# A nanobody against a Defence against restriction A C-terminal domain-containing protein

The target was a Defence against restriction A C-terminal domain-containing protein, and the sequence used may represent just one domain of it.

Target sequence: MIFVPLLHYFKCKNQYSGSEDGMRYLLSPGKRSVPDPDGGEGAQKEEAILTVDIWPDPWALDRTDPALRRKMVFPLTDEGRAAAAEYLSSAYSTDLALWKQRPSILDCEPWSPPPKGEDAESGESK

The site combined a long helix with a neighbouring strand. The binder was a 114-residue nanobody, numbered here sequentially rather than by an antibody scheme.

Starting nanobody: QVQLVESGGGLVQAGGSLRLSCAASGSLSSYNFVGWYRQAPGKQRELVAAIIFQTFKIYADSVKGRFTLSRDNAKNTVYLQMNSLKPEDTAVYYCNVASSGSYWGQGTQVTVSS

The two are predicted to dock like this:
Amino acid sequence: MIFVPLLHYFKCKNQYSGSEDGMRYLLSPGKRSVPDPDGGEGAQKEEAILTVDIWPDPWALDRTDPALRRKMVFPLTDEGRAAAAEYLSSAYSTDLALWKQRPSILDCEPWSPPPKGEDAESGESK
Amino acid sequence: QVQLVESGGGLVQAGGSLRLSCAASGSLSSYNFVGWYRQAPGKQRELVAAIIFQTFKIYADSVKGRFTLSRDNAKNTVYLQMNSLKPEDTAVYYCNVASSGSYWGQGTQVTVSS
Repeated sequence: MIFVPLLHYFKCKNQYSGSEDGMRYLLSPGKRSVPDPDGGEGAQKEEAILTVDIWPDPWALDRTDPALRRKMVFPLTDEGRAAAAEYLSSAYSTDLALWKQRPSILDCEPWSPPPKGEDAESGESK
Repeated sequence: QVQLVESGGGLVQAGGSLRLSCAASGSLSSYNFVGWYRQAPGKQRELVAAIIFQTFKIYADSVKGRFTLSRDNAKNTVYLQMNSLKPEDTAVYYCNVASSGSYWGQGTQVTVSS
């Protein structure tokens, strides 16, 4: 079972990151706009969420091929936190071959976005 | 060791519906994670939907509102009702259960024509 901080940690706007044997992960509290069924047409409301990002070693999330990134969104509640922890454990056990690859930073290059919006930051930092 | 058998895949027009079934040889309540993944050619396997702790359902954003996960405990079967299908939903769909270990079915092909 992968450890995840209790709900209060995230309600204080803290992120939590870690890794499990080649699977890197980040839990981020936040909000998103969703349709408000009790409001008029086009009405929106904010939903408190916990976003879970998973990606394989060795690079930072934004330097990892987007095809290898995974994102799931959970409600920011005690139940959502517990489900996020179980999702992490399940994701680890269901794709061990992917996580165990662990290419050396000496043997691969970080992903870069297309040139138009050239970013200064490069995760290929060796 | 649980065995999982998927069925219900096939060819369907965009906008159509399919219902996938996954029959398990043992109790699904033994697993904290029961759900469906899919894999399109040349892509990584992605989570579609799951039931966590037997009651908490999650869905990938790409299918939320269109797909519904349910289960029948008496039959040890989990279902994925897929409505408003799009060509992007074309993939092999795999049933998966997980706890300390992970088990997969053989997969069922879903093809959505435009």

All structures and binding outcomes described here were predicted by computer, and none was measured.

On the target, the helical face ran from E79 to T94, with D95 just beyond it, and the strand contributed M72 to P75. In the starting design, the nanobody's CDR2 covered the strand and the early helix, CDR1 met the middle of the helix, and CDR3 lay at its far end. Framework residues also took part, with binder R45 forming a salt bridge to target D95 and binder D61 another to target R32. Substitutions below always refer to the nanobody.

## The long helix and its neighbouring strand

The first candidate combined F33A, F56I, I58P and N96A, and its predicted binding was much weaker than that of the starting design. No reliable bound structure emerged. Binder F33 had rested on target S90, F56 had covered P75, E79, G80 and A83, and I58 had lain against M72 and F74, while N96 only grazed the helix. Losing aromatic surface and introducing a backbone-constraining proline were both plausible causes, but they could not be separated.

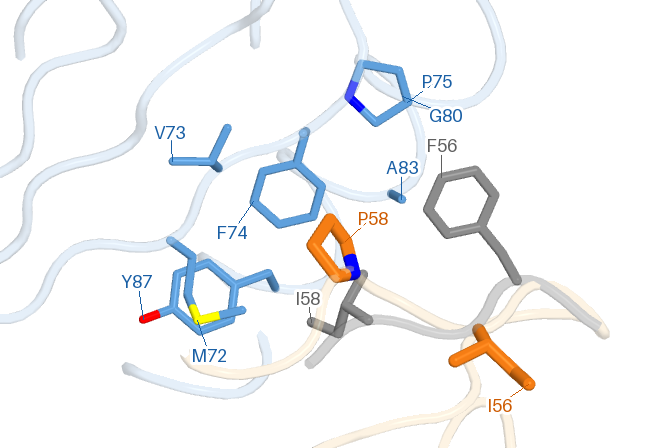
F56I and I58P, laid onto the earlier pose near target M72, F74, P75 and A83, with old side chains in gray, new ones in orange and target residues in blue. Only one of the repeated predictions is pictured each time, with dashes for its possible hydrogen bonds; the text follows the consensus of the predictions, so the two can differ.

Next came F53L, T55H, A98S and G101V, which together strengthened predicted binding. In CDR2, H55 formed a hydrogen bond with target E79, where threonine had made no lasting contact. In CDR3, S98 added a hydroxyl that hydrogen-bonded to target S90, against which alanine had simply packed. L53 kept the phenylalanine's contact with A82 but not with E86, and position 101 still only brushed S93. The new hydrogen bonds offered a likely explanation, although neither was tested alone. This became the best design so far.

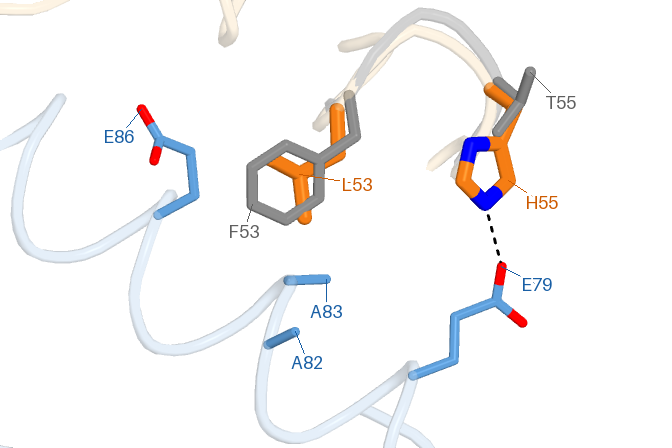
F53L and T55H beside target E79, A82, A83 and E86.

With F33Y, F56G, I58L and S100D added to that design, predicted binding became far weaker, and the nanobody could not be placed with confidence. Glycine removed the entire ring that had spanned target P75 to A83, a probable liability. Tyrosine also brought a hydroxyl to where binder F33 met Y87 and S90, and aspartate put a charge at a position that had hardly reached S93.

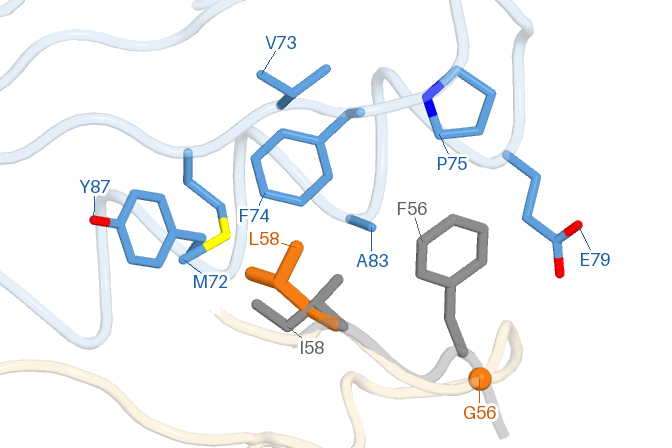
F56G and I58L, laid onto the earlier pose near target M72, F74, P75, E79 and A83.

A candidate carrying I58L and S102V showed stronger predicted binding. Both positions kept their partners: L58 lay on target M72 and F74, and V102 on S93 and T94. Nearby, binder F56 gained contact with F74, while L47 lost M72. Leucine's different branching may have fitted the strand better, or valine may have offered more nonpolar surface to the methyl group of T94. Both substitutions were carried forward, and the result suggested that leucine had not by itself undone the previous candidate.

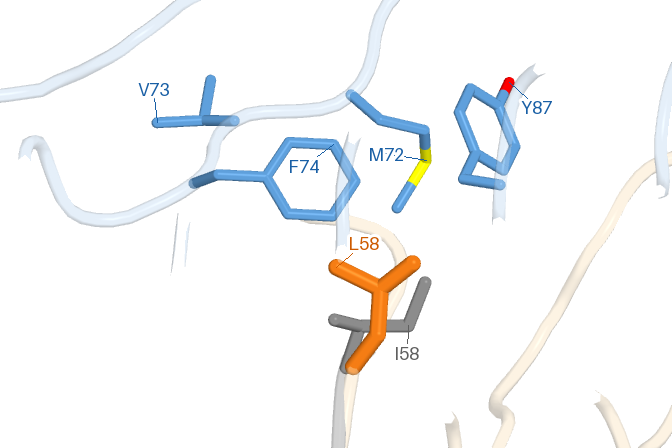
I58L beside target M72, V73, F74 and Y87.

The same positions then changed again, as L58F and V102I, and predicted binding was much weaker than for the best design so far. Each side chain had grown, one over target M72 and F74 and the other over S93 and T94. Crowding was a reasonable inference, but without a trustworthy complex it could not be located.

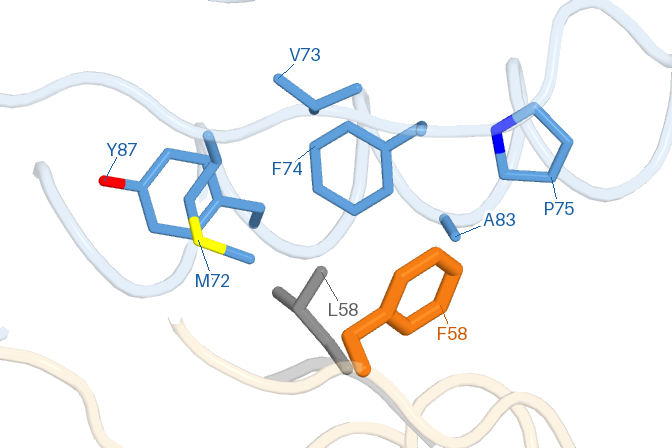
L58F beside target M72, F74, P75 and Y87.

The combination of I52F, F56Y, Y59F and S98T also gave far weaker predicted binding and no dependable structure. Binder I52 had sat against target A83 and E86, where a ring may have been too bulky. Tyrosine added a polar group to the broad contact made by F56, and threonine added a methyl beside the hydrogen bond to S90. Position 59 had been only at the fringe of M72.

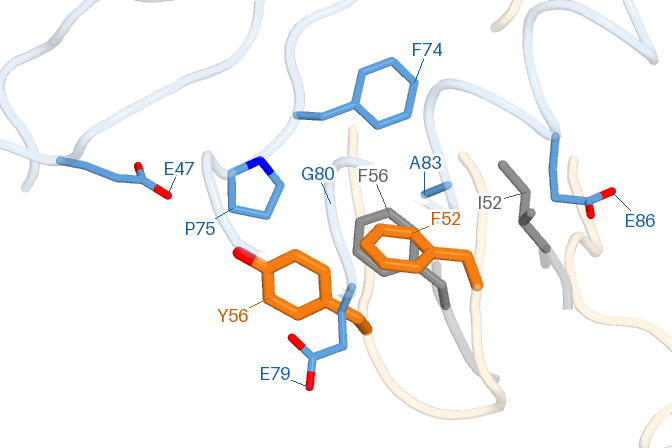
F56Y and I52F near target F74, P75, E79, G80, A83 and E86.

## The middle and far end of the helix

Pairing I52A with S98N weakened predicted binding. Binder N98 hydrogen-bonded to target S90, including its backbone, and reached S93 as well. A52, however, held on to A83 alone and lost E86. Elsewhere, binder F33 picked up E86 and H55 packed against E79, but L58 lost M72. The richer polar network was not enough to improve the design, perhaps because alanine left the helix poorly covered.

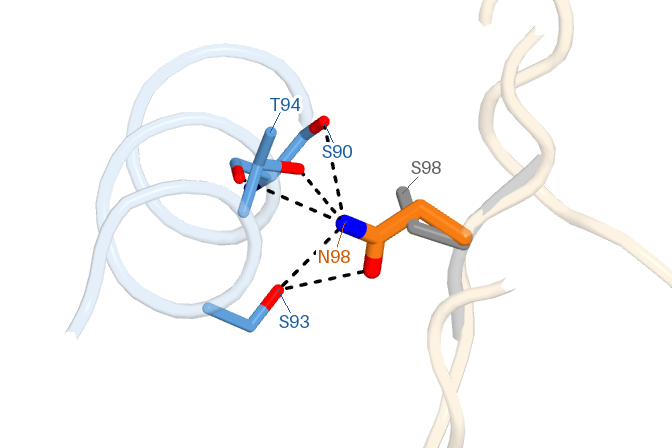
S98N beside target S90, S93 and T94.

Predicted binding grew stronger when N32M, Y59F, S99G and V101G were made together. In CDR1, M32 packed against target E86 as asparagine had, and its longer, flexible chain may have suited the glutamate's nonpolar stem. F59 remained marginal to M72, and neither glycine made a steady contact. The added contacts appeared elsewhere: binder Q44 met A67, L47 regained M72, and S98 now packed on S90 besides bonding to it. A subtle reseating of the nanobody seemed possible, with no single substitution identifiable as the cause. This candidate became the best design so far, with position 101 back at its original glycine.

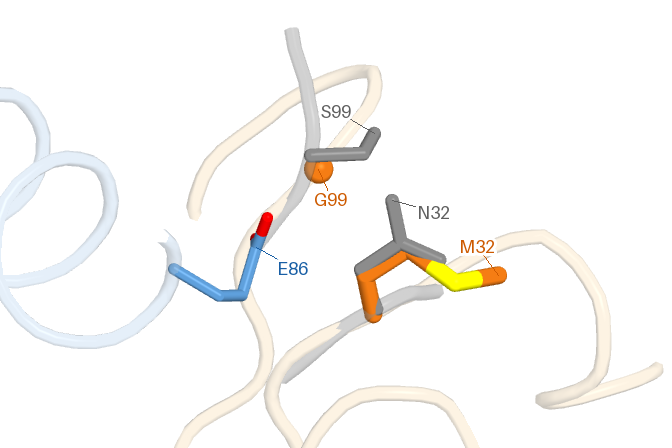
N32M and S99G, with target E86.

From that design, M32N, F33M, G101R and V102S led to weaker predicted binding. Binder N32 gained a hydrogen bond to target E86, M33 retained the contacts with Y87 and S90, and R101 found no steady partner. S102 kept T94 but lost S93. As with the preceding asparagine at position 98, an added hydrogen bond did not guarantee a better candidate.

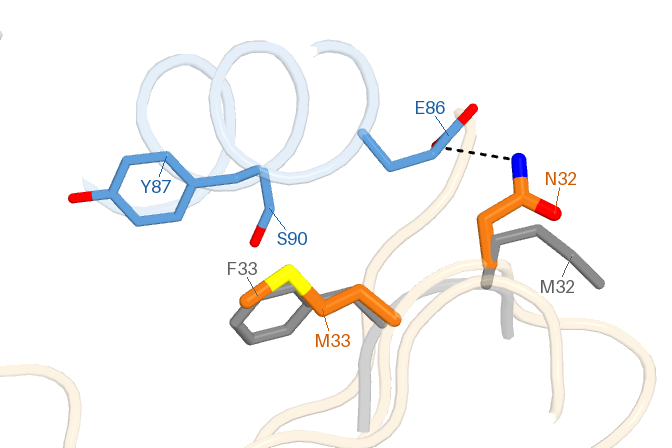
F33M and M32N beside target E86, Y87 and S90.

For F33G with S98A, predicted binding was much weaker, and no convincing complex formed. Both substitutions stripped something from the area around target S90: glycine removed the ring that also lay on Y87, and alanine removed the hydrogen-bonding hydroxyl. Since the starting design had docked with A98, the missing ring was the likelier main cause.

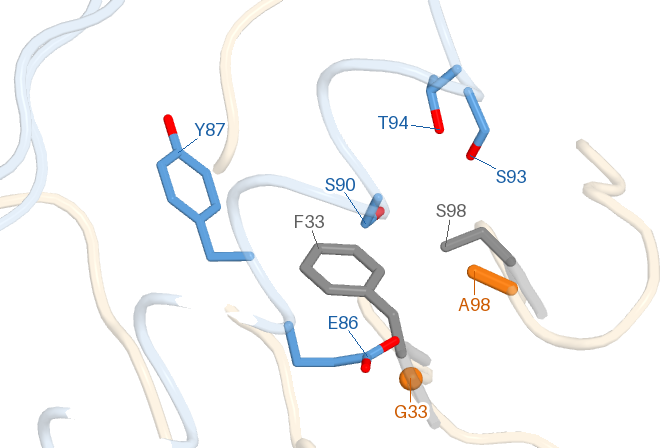
S98A and F33G, laid onto the earlier pose near target Y87, S90, S93 and T94.

F33M and V102S were then tried without their earlier companions, and predicted binding was again weaker. Methionine still reached target Y87 and S90, while serine hydrogen-bonded to T94 and packed on it but gave up S93. This pair was therefore enough to cause a loss. A flexible chain may have replaced the flat ring imperfectly, or serine may have covered the helix end less well than valine.

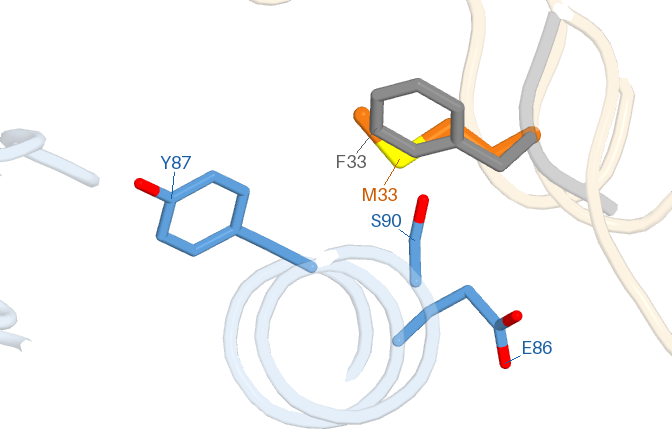
F33M beside target E86, Y87 and S90.

## The surface beneath CDR1 and CDR2

A candidate with I52F and F59V had far weaker predicted binding and could not be docked reliably. Binder F59 had scarcely met target M72, whereas I52 lay directly on A83 and E86. Both candidates containing F52 had now fared this way, consistent with limited room above the helix, although valine at position 59 might also have disturbed the nanobody itself.

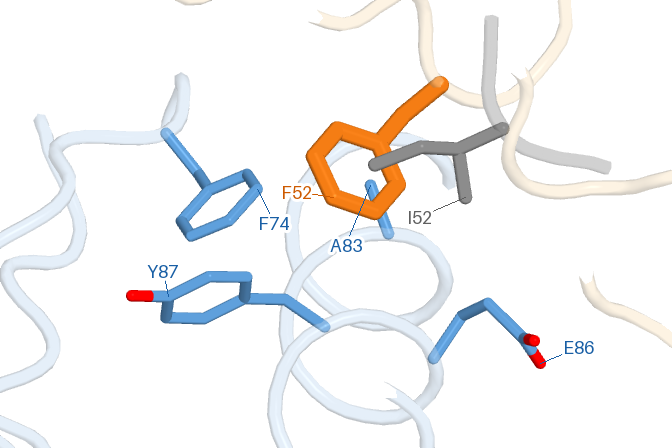
I52F beside target F74, A83, E86 and Y87.

Together, L53G, F56I, L58T and S98N made predicted binding much weaker, leaving no credible structure. The CDR2 substitutions removed the side chain on target A82 and E86, shrank the ring over P75 to A83, and put a polar group against M72 and F74. Asparagine at position 98 had earlier been compatible with a bound complex, so the loss of hydrophobic cover in CDR2 was the more probable explanation.

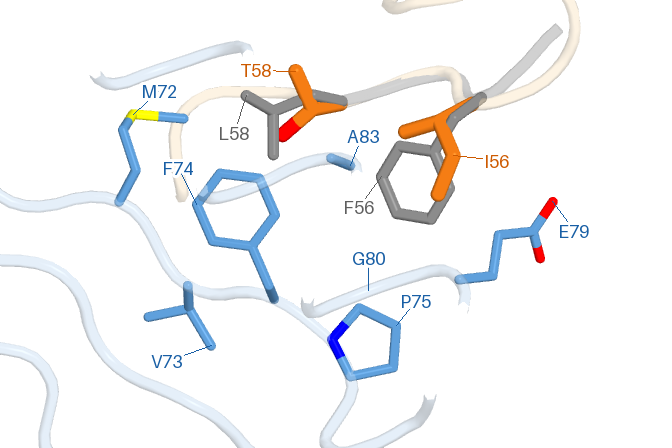
F56I and L58T, laid onto the earlier pose near target M72, F74, P75, E79, G80 and A83.

The pair F33Y and I52A likewise produced much weaker predicted binding, with no settled placement. An earlier candidate with A52 had still docked, which cast suspicion on the tyrosine. Its hydroxyl may have been hard to accommodate where binder F33 met target Y87 and S90, particularly with less packing on A83 and E86 nearby.

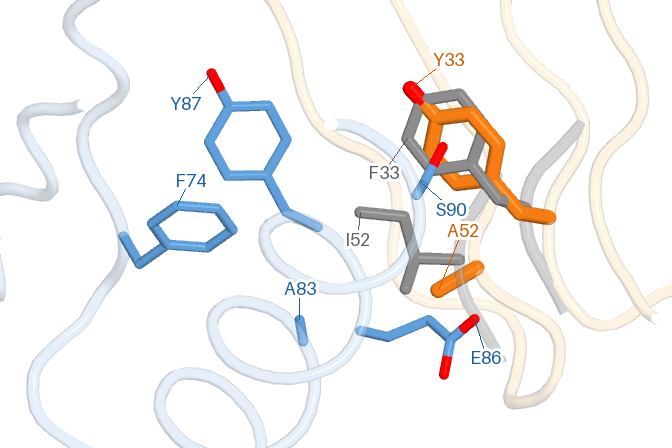
F33Y and I52A, laid onto the earlier pose near target A83, E86, Y87 and S90.

When L58F was combined with F59L, predicted binding weakened. Binder F58 still lay on target M72 and F74, and L59 lost the faint touch on M72. The strand could thus accommodate a ring in this setting, though neither candidate with F58 had improved on its parent. The contacts did little to explain the loss.

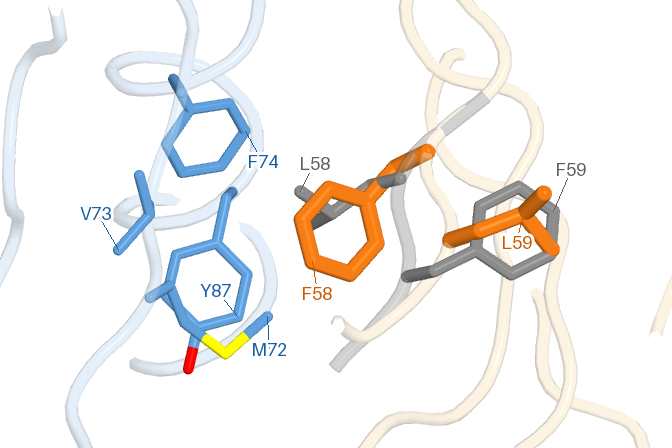
L58F and F59L beside target M72, V73, F74 and Y87.

## Across the helical face

Weaker predicted binding followed S30D, M32N, H55Y and V102P. Binder position 30 stayed out of steady contact, N32 still packed on target E86, and Y55 only skimmed E79, as histidine had in the best design so far. The clearest change was at P102, which hardly reached S93 and T94, while Q44 also lost A67. Poorer packing at the helix end was a plausible contributor.

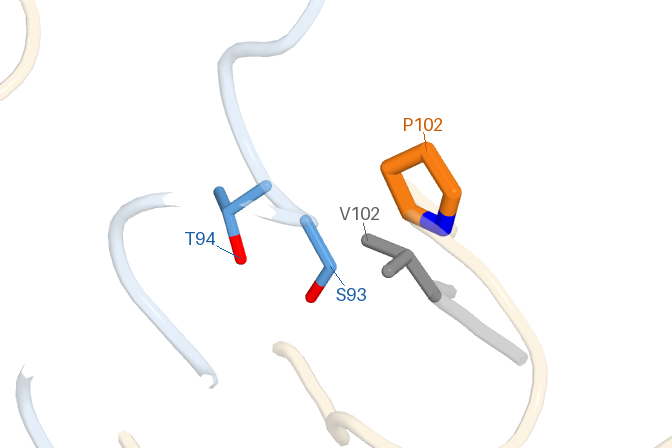
V102P beside target S93 and T94.

The substitutions F33Y, I52S, L53F and S98G gave far weaker predicted binding and no reliable complex. Serine replaced the hydrophobic contact on target A83 and E86, glycine abolished the hydrogen bond to S90, and tyrosine again altered the ring on Y87 and S90. Phenylalanine at position 53 had been tolerated in the starting design, making it a less likely cause.

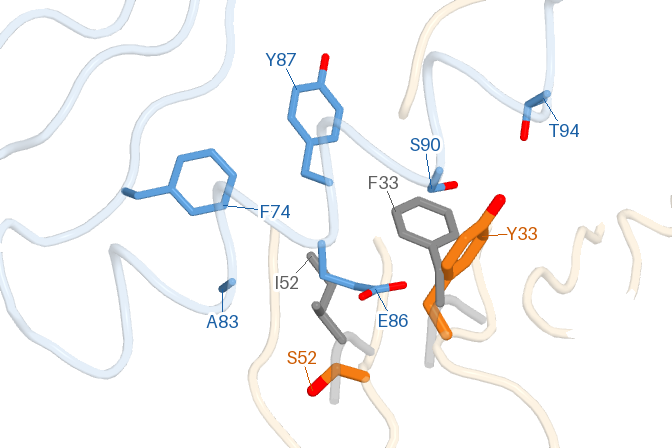
F33Y and I52S, laid onto the earlier pose near target A83, E86, Y87 and S90.

## The complete interface

The best design overall was the candidate that introduced N32M, Y59F, S99G and V101G, and it also retained F53L, T55H, I58L, A98S and S102V. Its modelled interface was confident, and its predicted binding was much stronger than at the start.

Final nanobody: QVQLVESGGGLVQAGGSLRLSCAASGSLSSYMFVGWYRQAPGKQRELVAAIILQHFKLFADSVKGRFTLSRDNAKNTVYLQMNSLKPEDTAVYYCNVSGSGVYWGQGTQVTVSS

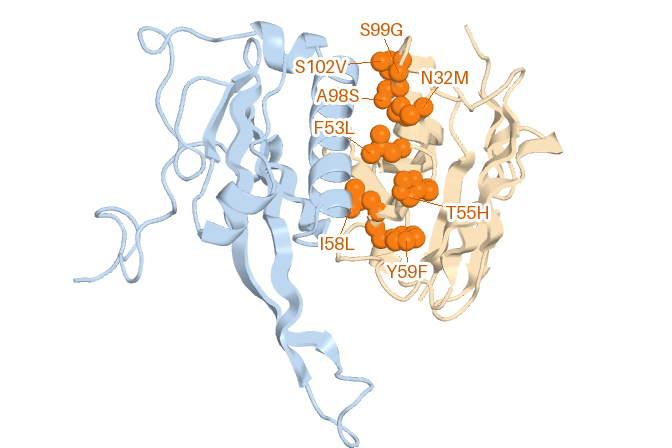
The whole final complex, with the target in pale blue, the binder in pale orange and side chains that differ from the start as orange spheres.

The predictions favored hydrophobic side chains of well-matched size along the helix and strand. Binder F33 covered target Y87 and S90, I52 sat on A83 and E86, and F56 spread over P75, E79, G80 and A83. Every candidate that altered one of these lost predicted binding, although always alongside other substitutions. Around them, the preferred design placed leucine at 58 on M72 and F74, leucine at 53 on A82 and E86, and methionine at 32 on E86.

At the far end of the helix, the predictions favored a small hydroxyl at binder position 98 for target S90 and a compact valine at 102 for S93 and T94. The framework supplied packing through L47 and W104, and salt bridges from R45 to D95 and from D61 to R32. Binder K64 remained close to the like-charged R32 and was never varied.

The changes to avoid, on these predictions, were shrinking the rings at 33 and 56 or giving them hydroxyls, making 52 either larger or smaller, placing a ring, proline or polar residue at 58, and trading close packing for extra hydrogen bonds.